Designing a minibinder against a Dabb family protein

The target is a Dabb family protein from Micrococcales.

Target sequence: MRTQGEGTAQDPPEAGRLSEVAEQLTEAPAQEPLNEAVITASDYRPGLIKHILLFQYREATTPAQRQEVEDRFHALRTSTRQGKEYILSIESGPQNSPEGLHRDLEHGFIVTFSSEGDRNYYLGEPLVMDPDFYDPAHHEFKQFVGPHLKSNGVLVFDFPVQQG

Starting binder sequence: MASAADMTPEELLQLRRREIRERADAILEVIQELEAIIAARAAAGDDSEESRELQEEDEELLEALHQIYFNALL

Backbone model:
């Protein structure tokens, strides 16, 4: 007779717990009502926004794949909403600070928007769930880039540009 | 706790952002625990069919969690 010797053999507590937690986390979140047309309007909170992404790639990600990430990221700049381009610029480059304080992040991107509304339209899910109010090109890009990144290999940092 | 009817659009947005971050942080913790389990199983070298099936199940779960996690962050 085969036995694991520690109570029930059918469903180890740790494996069952992770499955239950993962199922709860993958369900659509219950969110407070939010008028997504308002927070994505091009004039919602006008002013320059810098949207910074820093990536660390998986070891299996090849240099050609890293180049494809960069190329497809830059291709987003010409994305439109209602027939009009809304992304002011995308800048990128490899990490080259000699100080060693980069936390192993190795590839940086800076996206510039003219309002928080344009930034929110770009971000999309899960902040903006109605596909009428987010950029489908960025939505697809997220699905492309995720598999190339380490699980803790993304930092996102946004700030409104202050006068001064 | 204030109801949604009492909050400004900006307050509702900040609440949604906080909830998204909290969920993303929880997903990351599960991802990291799952990565450790997968690595430990591989290092143990157990070639049983049961071990291989658990490895496949955990890797499938890991990939699903990765998609949700990066969708929330990027």
């Amino acid at each position: 007779m085969r036995t694991q010797g520690e109570g029930t053999a059918q469903d180890p507590p740790e494996a069952g717990r992770l499955s239950e937690v993962a199922e709860q986390l993958t369900e659509a979140p219950a969110q407070e009502p939010l008028n997504e047309a308002v927070i994505t309007a091009s004039d919602y909170r006008p002013g320059l926004i810098k949207h910074i992404l820093l990536f660390q790639y998986r070891e299996a990600t090849t240099p050609a794949q890293r180049q494809e990430v960069e190329d497809r990221f830059h291709a987003l700049r010409t994305s439109t909403r209602q027939g009009k381009e809304y992304i002011l610029s995308i800048e990128s480059g490899p990490q080259n600070s000699p100080e060693g304080l980069h936390r192993d992040l190795e590839h940086g991107f800076i996206v510039t928007f003219s309002s928080e509304g344009d930034r929110n339209y770009y971000l999309g899910e899960p902040l903006v769930m109605d596909p009428d109010f987010y950029d489908p090109a960025h939505h697809e890009f997220k699905q492309f880039v995720g598999p190339h990144l380490k699980s803790n290999g993304v930092l996102v940092f946004d700030f409104p540009v202050q006068q001064g | 706790m204030a109801s949604a009817a009492d909050m400004t659009p900006e307050e509702l947005l900040q609440l949604r952002r906080r909830e998204i971050r909290e969920r993303a942080d929880a997903i990351l913790e599960v991802i990291q625990e799952l990565e450790a389990i997968i690595a430990a199983r591989a290092a143990a070298g157990d070639d049983s069919e049961e071990s291989r099936e658990l490895q496949e199940e955990d890797e499938e779960l890991l990939e699903a969690l990765h998609q949700i996690y990066f969708n929330a962050l990027l």

Everything said here about structures and binding comes from computational prediction, and none of it is measured.

1. Here's the takeaway for I37R: predicted binding improves. Ile37, on the binder's first helix, only grazes the target's Glu14 and Leu18. Arginine rests against target Ala15 and Leu18 and hydrogen-bonds to Ser19 and the Ala15 backbone. Its long stem and polar tip probably suit this partly greasy, partly polar helix. The mutant becomes the incumbent, the design on which further swaps are made.

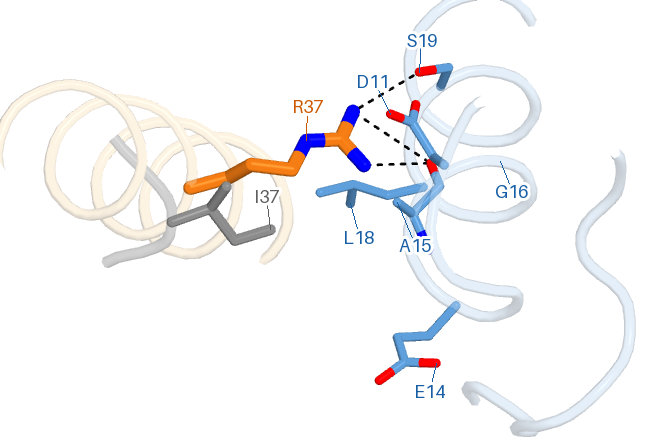
I37R beside target Ala15, Leu18 and Ser19, with the old side chain gray, the new one orange and target residues blue. Here and below, any dashes link polar atoms that lie close in one sampled model; the discussion ignores those that don't recur across predictions.

2. The swap L13F modifies the first helix, and predicted affinity falls. Phenylalanine keeps leucine's contacts with target Ile39 and Leu127 and adds Asn120. However, binder Leu12, Arg16 and Leu61 lose their packing against target Leu34, Gln31 and Glu23, respectively, so in this setting the ring may unsettle the wider fit. The incumbent stays.

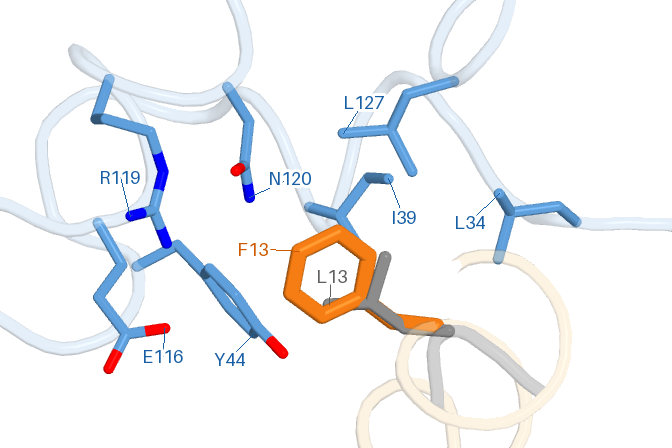
L13F among target Ile39, Asn120 and Leu127.

3. With P9V, L13F, A26L and F70I installed, the binder is predicted to be far superior. Val9 packs against target Val38, which proline only brushed, and Phe13 now lies among target Leu34, Ile39, Tyr44 and Leu127. Leu26 keeps alanine's contact with target Leu25. On the second helix, Ile70 retains target Gly146 and Leu149 but gives up Ser151 and Val154. Since L13F alone was unfavorable, its effect may depend on its companions, and no single swap can take the credit. All four join I37R in the new incumbent.

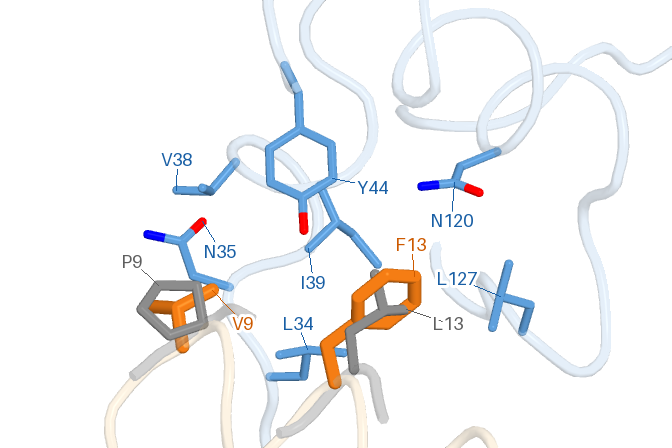
L13F and P9V near target Leu34, Val38, Ile39, Tyr44 and Leu127.

4. The takeaway for E35Q is that predicted binding holds steady. Either side chain on the first helix only skims target Ser151, so the charge seems to matter little. The incumbent keeps Glu35.

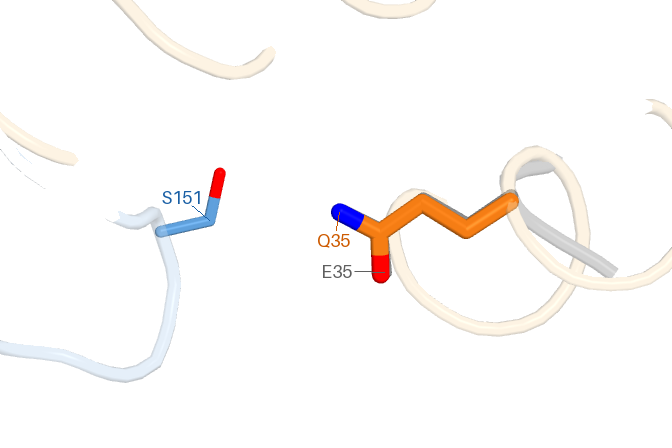
E35Q beside target Ser151.

5. Through L73V the second helix is modified, and computed affinity is about the same. Both residues lean on target Val154, suggesting that a shorter hydrophobic side chain suffices. Leu73 stays.

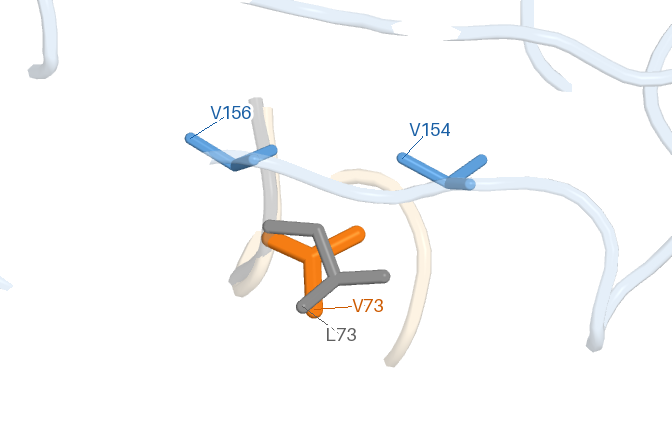
L73V near target Val154 and Val156.

6. With R17V installed, the binder is expected to be equivalent. Both residues make only glancing contact with target Leu127, which may explain the tolerance. Binder Phe13 loses target Tyr44 at no evident cost. The swap is not kept.

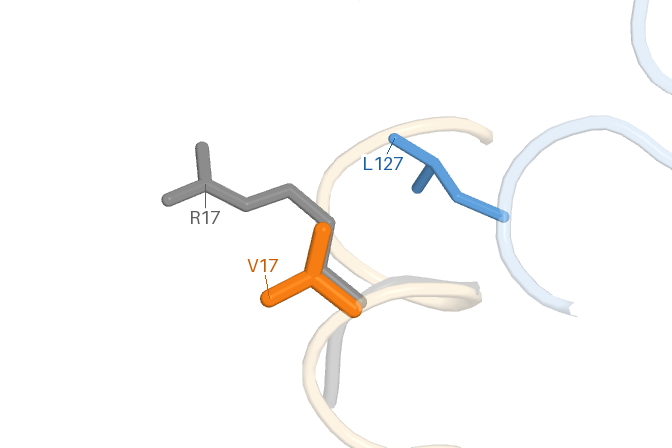
R17V beside target Leu127.

7. For L12F, I31Y, R41E and E50Q together, the takeaway is that predicted binding deteriorates. Phe12 adds target Asn35 and Glu36 to leucine's contact with Glu32, Tyr31 stays on target Ser151, and Gln50 hardly reaches the target. Reversing the charge at binder position 41 removes a salt bridge to target Asp11, and binder Glu10 loses its hydrogen bond to target Tyr44. These losses may outweigh the added contacts, though the swaps cannot be separated. The incumbent stands.

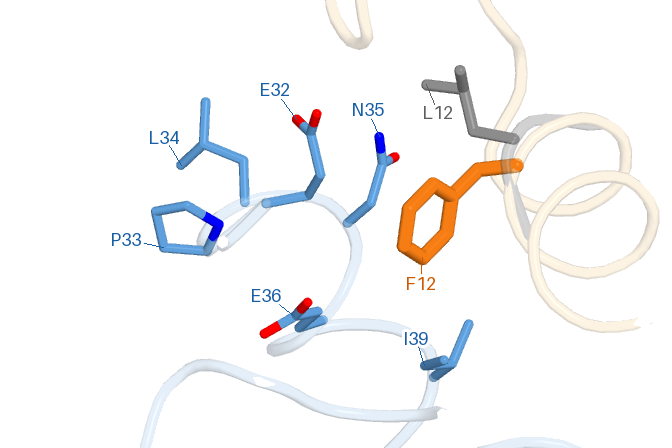
L12F near target Glu32, Asn35 and Glu36.

8. The binder is modified through L15I, D46T, L61F and L65V, and its modelled affinity falls. Positions 15 and 46 have little or no target contact either way. On the second helix, Leu61 covered target Ser19, Ala22 and Glu23, whereas phenylalanine keeps only Ala22. Val65 loses leucine's hold on target Ala22, Leu25 and Thr26. Poorer packing along this target helix is a plausible cause, and none of the swaps is kept.

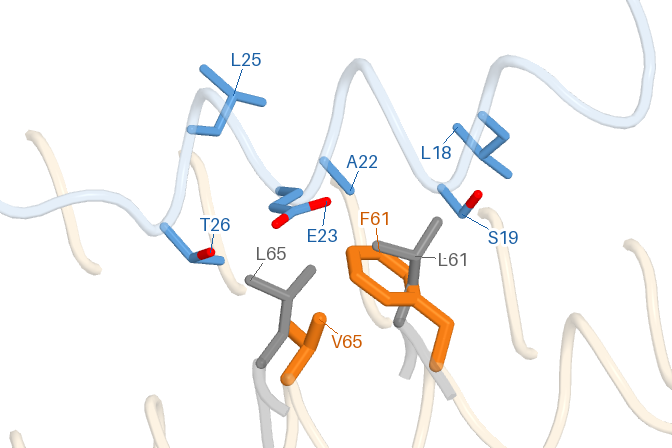
L61F and L65V facing target Ser19, Ala22, Glu23, Leu25 and Thr26.

9. With A4T in its opening loop, the binder is predicted to do about as well. Threonine keeps alanine's packing against target Glu32 and adds a hydrogen bond to it. Such a bond may gain little because it replaces bonds to water. Ala4 remains.

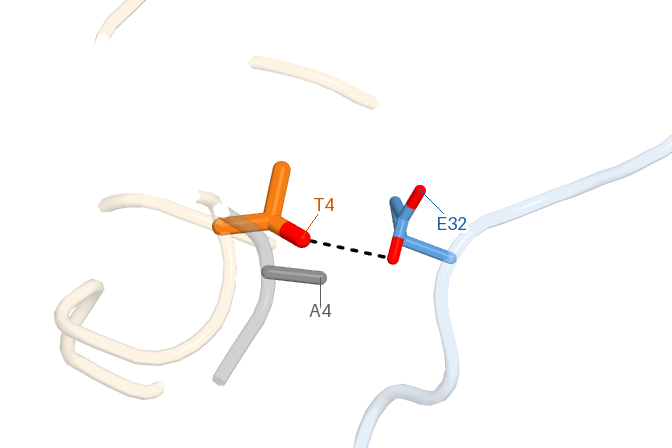
A4T beside target Glu32.

10. Here's the takeaway for L12Y, E33A, L34E and L61V: predicted binding deteriorates sharply. Tyr12 adds a contact with target Asn35, but Ala33 lets go of target Leu18, and Glu34 sets a charge against that same greasy residue. Val61 touches target Leu18 and Ser19 while losing Ala22 and Glu23. Together the swaps probably spoil the hydrophobic fit along this helix. The incumbent is unchanged.

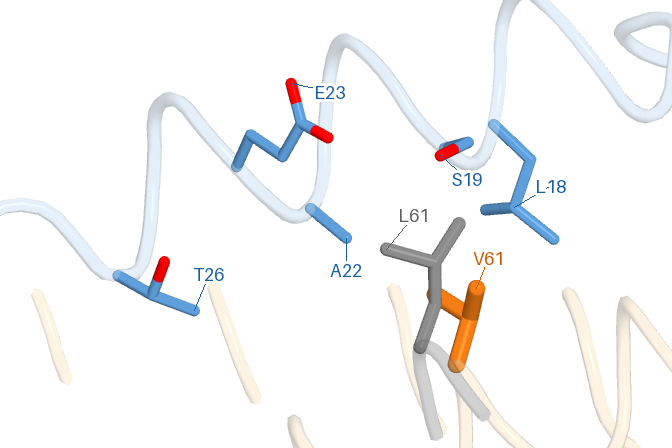
L61V near target Leu18, Ser19, Ala22 and Glu23.

11. The swap I20N alters the first helix, and computed affinity holds steady. Isoleucine lay against target Pro126 and Leu127. Asparagine keeps only the Pro126 packing, but hydrogen-bonds to that residue's backbone and to target Gln31. The polar gains appear to offset the lost packing, and Ile20 stays.

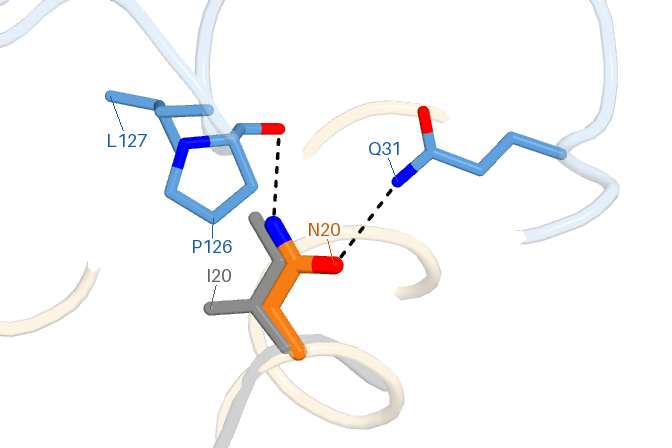
I20N among target Gln31, Pro126 and Leu127.

12. With E33K installed, the prediction is an equivalent binder. Glutamate and lysine both rest on target Leu18, so their carbon stems probably matter more than their charges. Binder Arg23 loses its bond to the target's Gln24 backbone without apparent penalty. Glu33 is retained.

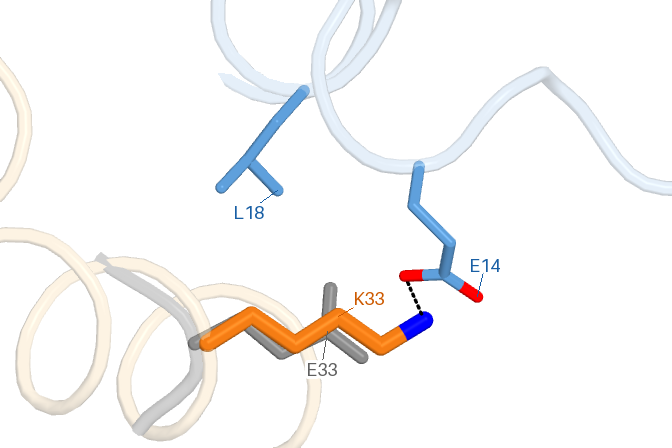
E33K near target Glu14 and Leu18.

13. The takeaway for A4T, F13N, E50A and L61M is that predicted binding deteriorates greatly. Small, polar Asn13 scarcely reaches target Leu34, Ile39, Tyr44 and Leu127, which phenylalanine covered. Nearby, binder Val9 and Arg16 lose packing against target Val38 and Leu127. Thr4 leaves target Glu32, Met61 drops target Ser19, and position 50 stays out of contact. Uncovering the hydrophobic patch is a likely cause, although F13N is not tested alone. The incumbent stays.

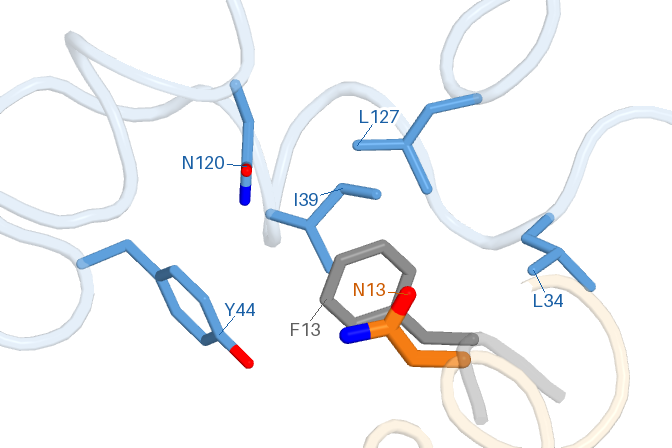
F13N among target Leu34, Ile39, Tyr44 and Leu127.

14. Through R37F, L54A, N71S and A72L the binder is modified, and its expected affinity falls. Phe37 touches target Glu14 but cannot make arginine's hydrogen bonds to Ala15 and Ser19. Ser71 keeps a backbone bond to target Lys142 and loses the bond to Gln143. Ala54 gives up only a faint contact, and Leu72 stays on target Pro126. The missing hydrogen bonds may account for the decline, and the mutant is set aside.

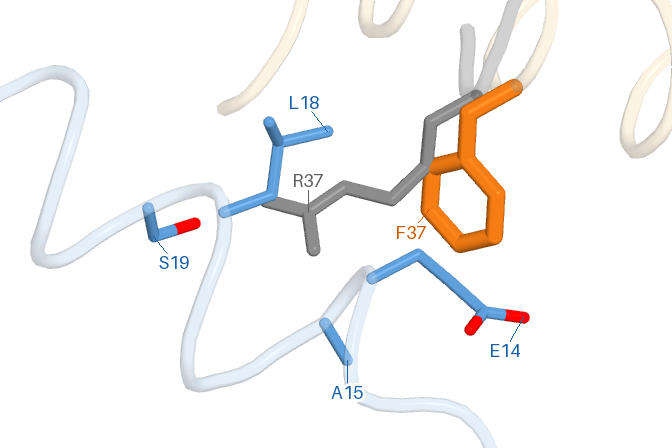
R37F beside target Glu14, Ala15, Leu18 and Ser19.

15. With L65K installed, the binder is predicted to be inferior. Leucine nestled among target Ala22, Leu25 and Thr26, whereas lysine lies against Glu23 instead. A charged tip seems poorly suited to the largely nonpolar site it vacates. Leu65 stays.

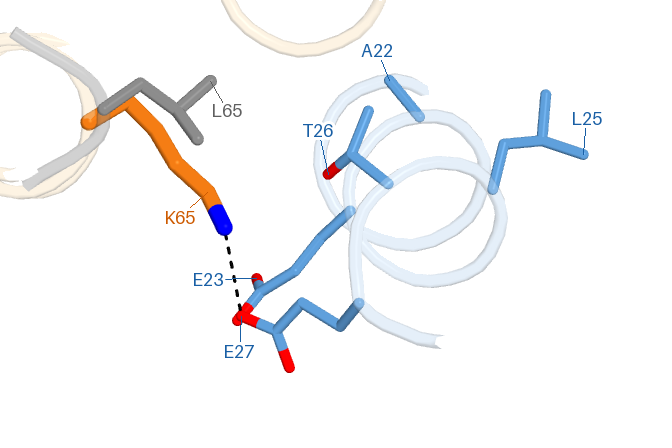
L65K near target Ala22, Glu23, Leu25 and Thr26.

16. For V9T, the takeaway is that modelled binding holds steady. Threonine has nearly the same branched shape as valine and likewise meets target Val38, which probably explains the tie. The incumbent keeps Val9.

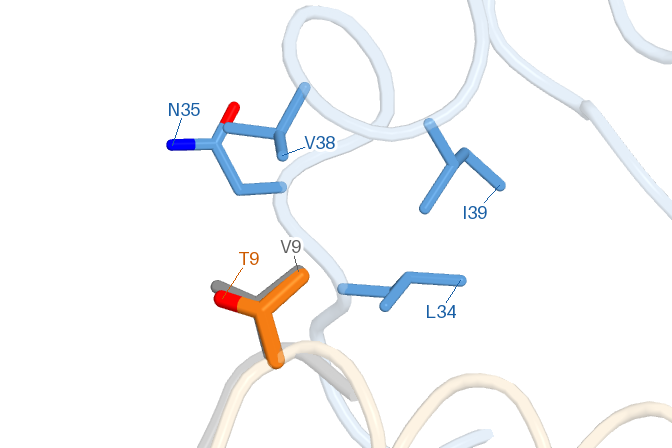
V9T beside target Val38 and Ile39.

17. The swap R16K modifies the first helix, and predicted affinity falls steeply. Lysine preserves the salt bridge to target Glu36, along with the packing and backbone bond at Leu127. It loses arginine's packing against target Gln31 and Leu34 and the bond to the Glu32 backbone, and binder Ala4, Phe13 and Arg23 also shed contacts. Charge alone appears insufficient: arginine's broad, flat tip can bond in several directions and may tie two target loops together. Arg16 stays.

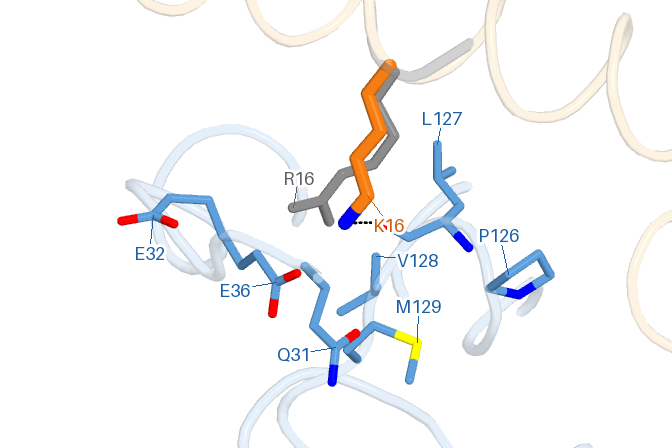
R16K among target Gln31, Glu32, Glu36 and Leu127.

18. With L12I installed, the binder is computed to be equivalent. Isoleucine keeps the contact with target Glu32 and adds Leu34, but the extra contact brings no clear benefit. Leu12 remains.

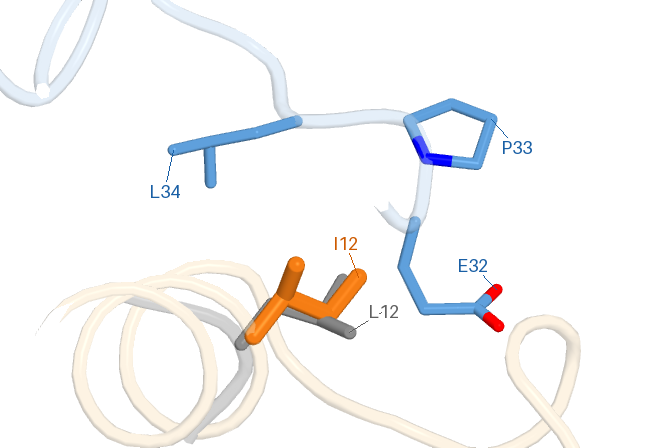
L12I near target Glu32, Pro33 and Leu34.

19. Here's the takeaway for L65I: predicted binding deteriorates. Isoleucine holds target Ala22 but loses Leu25 and Thr26. It is as hydrophobic as leucine but branches closer to the backbone, so shape probably matters here, in keeping with valine's lost contacts in mutant 8. The incumbent stands.

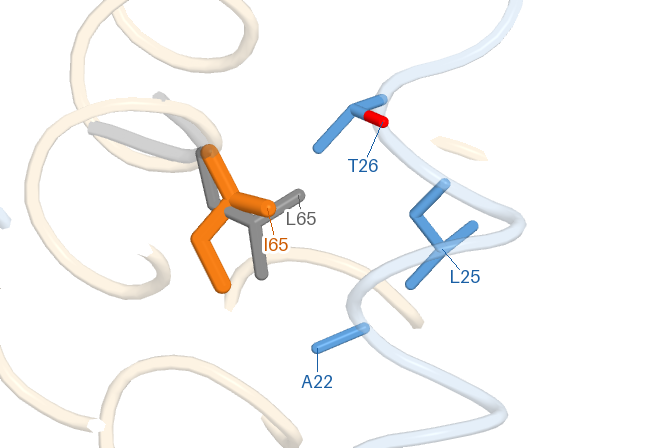
L65I facing target Ala22, Leu25 and Thr26.

The best design overall is mutant 3, which carries P9V, L13F, A26L, I37R and F70I. Its interface is modelled with confidence, and it is predicted to bind far better than the starting binder.

Final binder sequence: MASAADMTVEELFQLRRREIRERADLILEVIQELEARIAARAAAGDDSEESRELQEEDEELLEALHQIYINALL

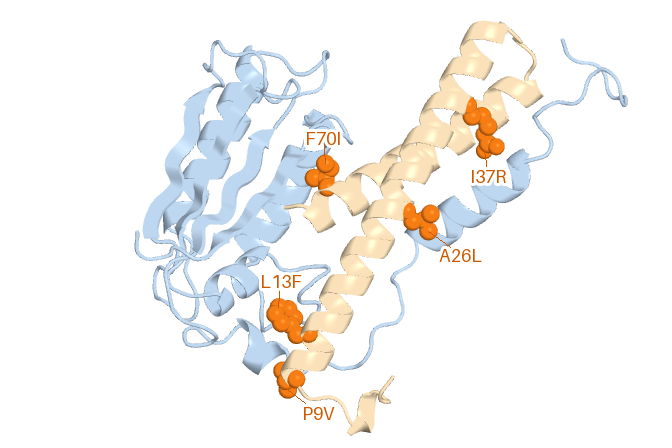
The final complex, with the target pale blue, the binder pale orange and side chains that differ from the start as orange spheres.

The predictions favor two arginines on the binder's first helix: Arg16, linking the target's Glu32, Glu36 and Leu127, and Arg37, bonding to target Ala15 and Ser19. On the second helix they favor leucine at 65, against target Ala22, Leu25 and Thr26. Combined swaps give weaker support for leucines at binder positions 34 and 61, for Arg41 opposite target Asp11, and for Phe13 on the hydrophobic patch around target Ile39, though that ring is favored only alongside its companion swaps. Binder Arg23, His66 and Leu74 also make extensive modelled contacts, but alternatives there are untested.

Binder positions 4, 9, 12, 17, 20, 33, 35 and 73 tolerate the single swaps tried. The predictions argue against lysine at 16 and lysine or isoleucine at 65, and less directly against a small polar residue at 13 or the loss of hydrogen bonding at 37. At the key positions, they favor a side chain with the fitting shape as well as the fitting charge or greasiness.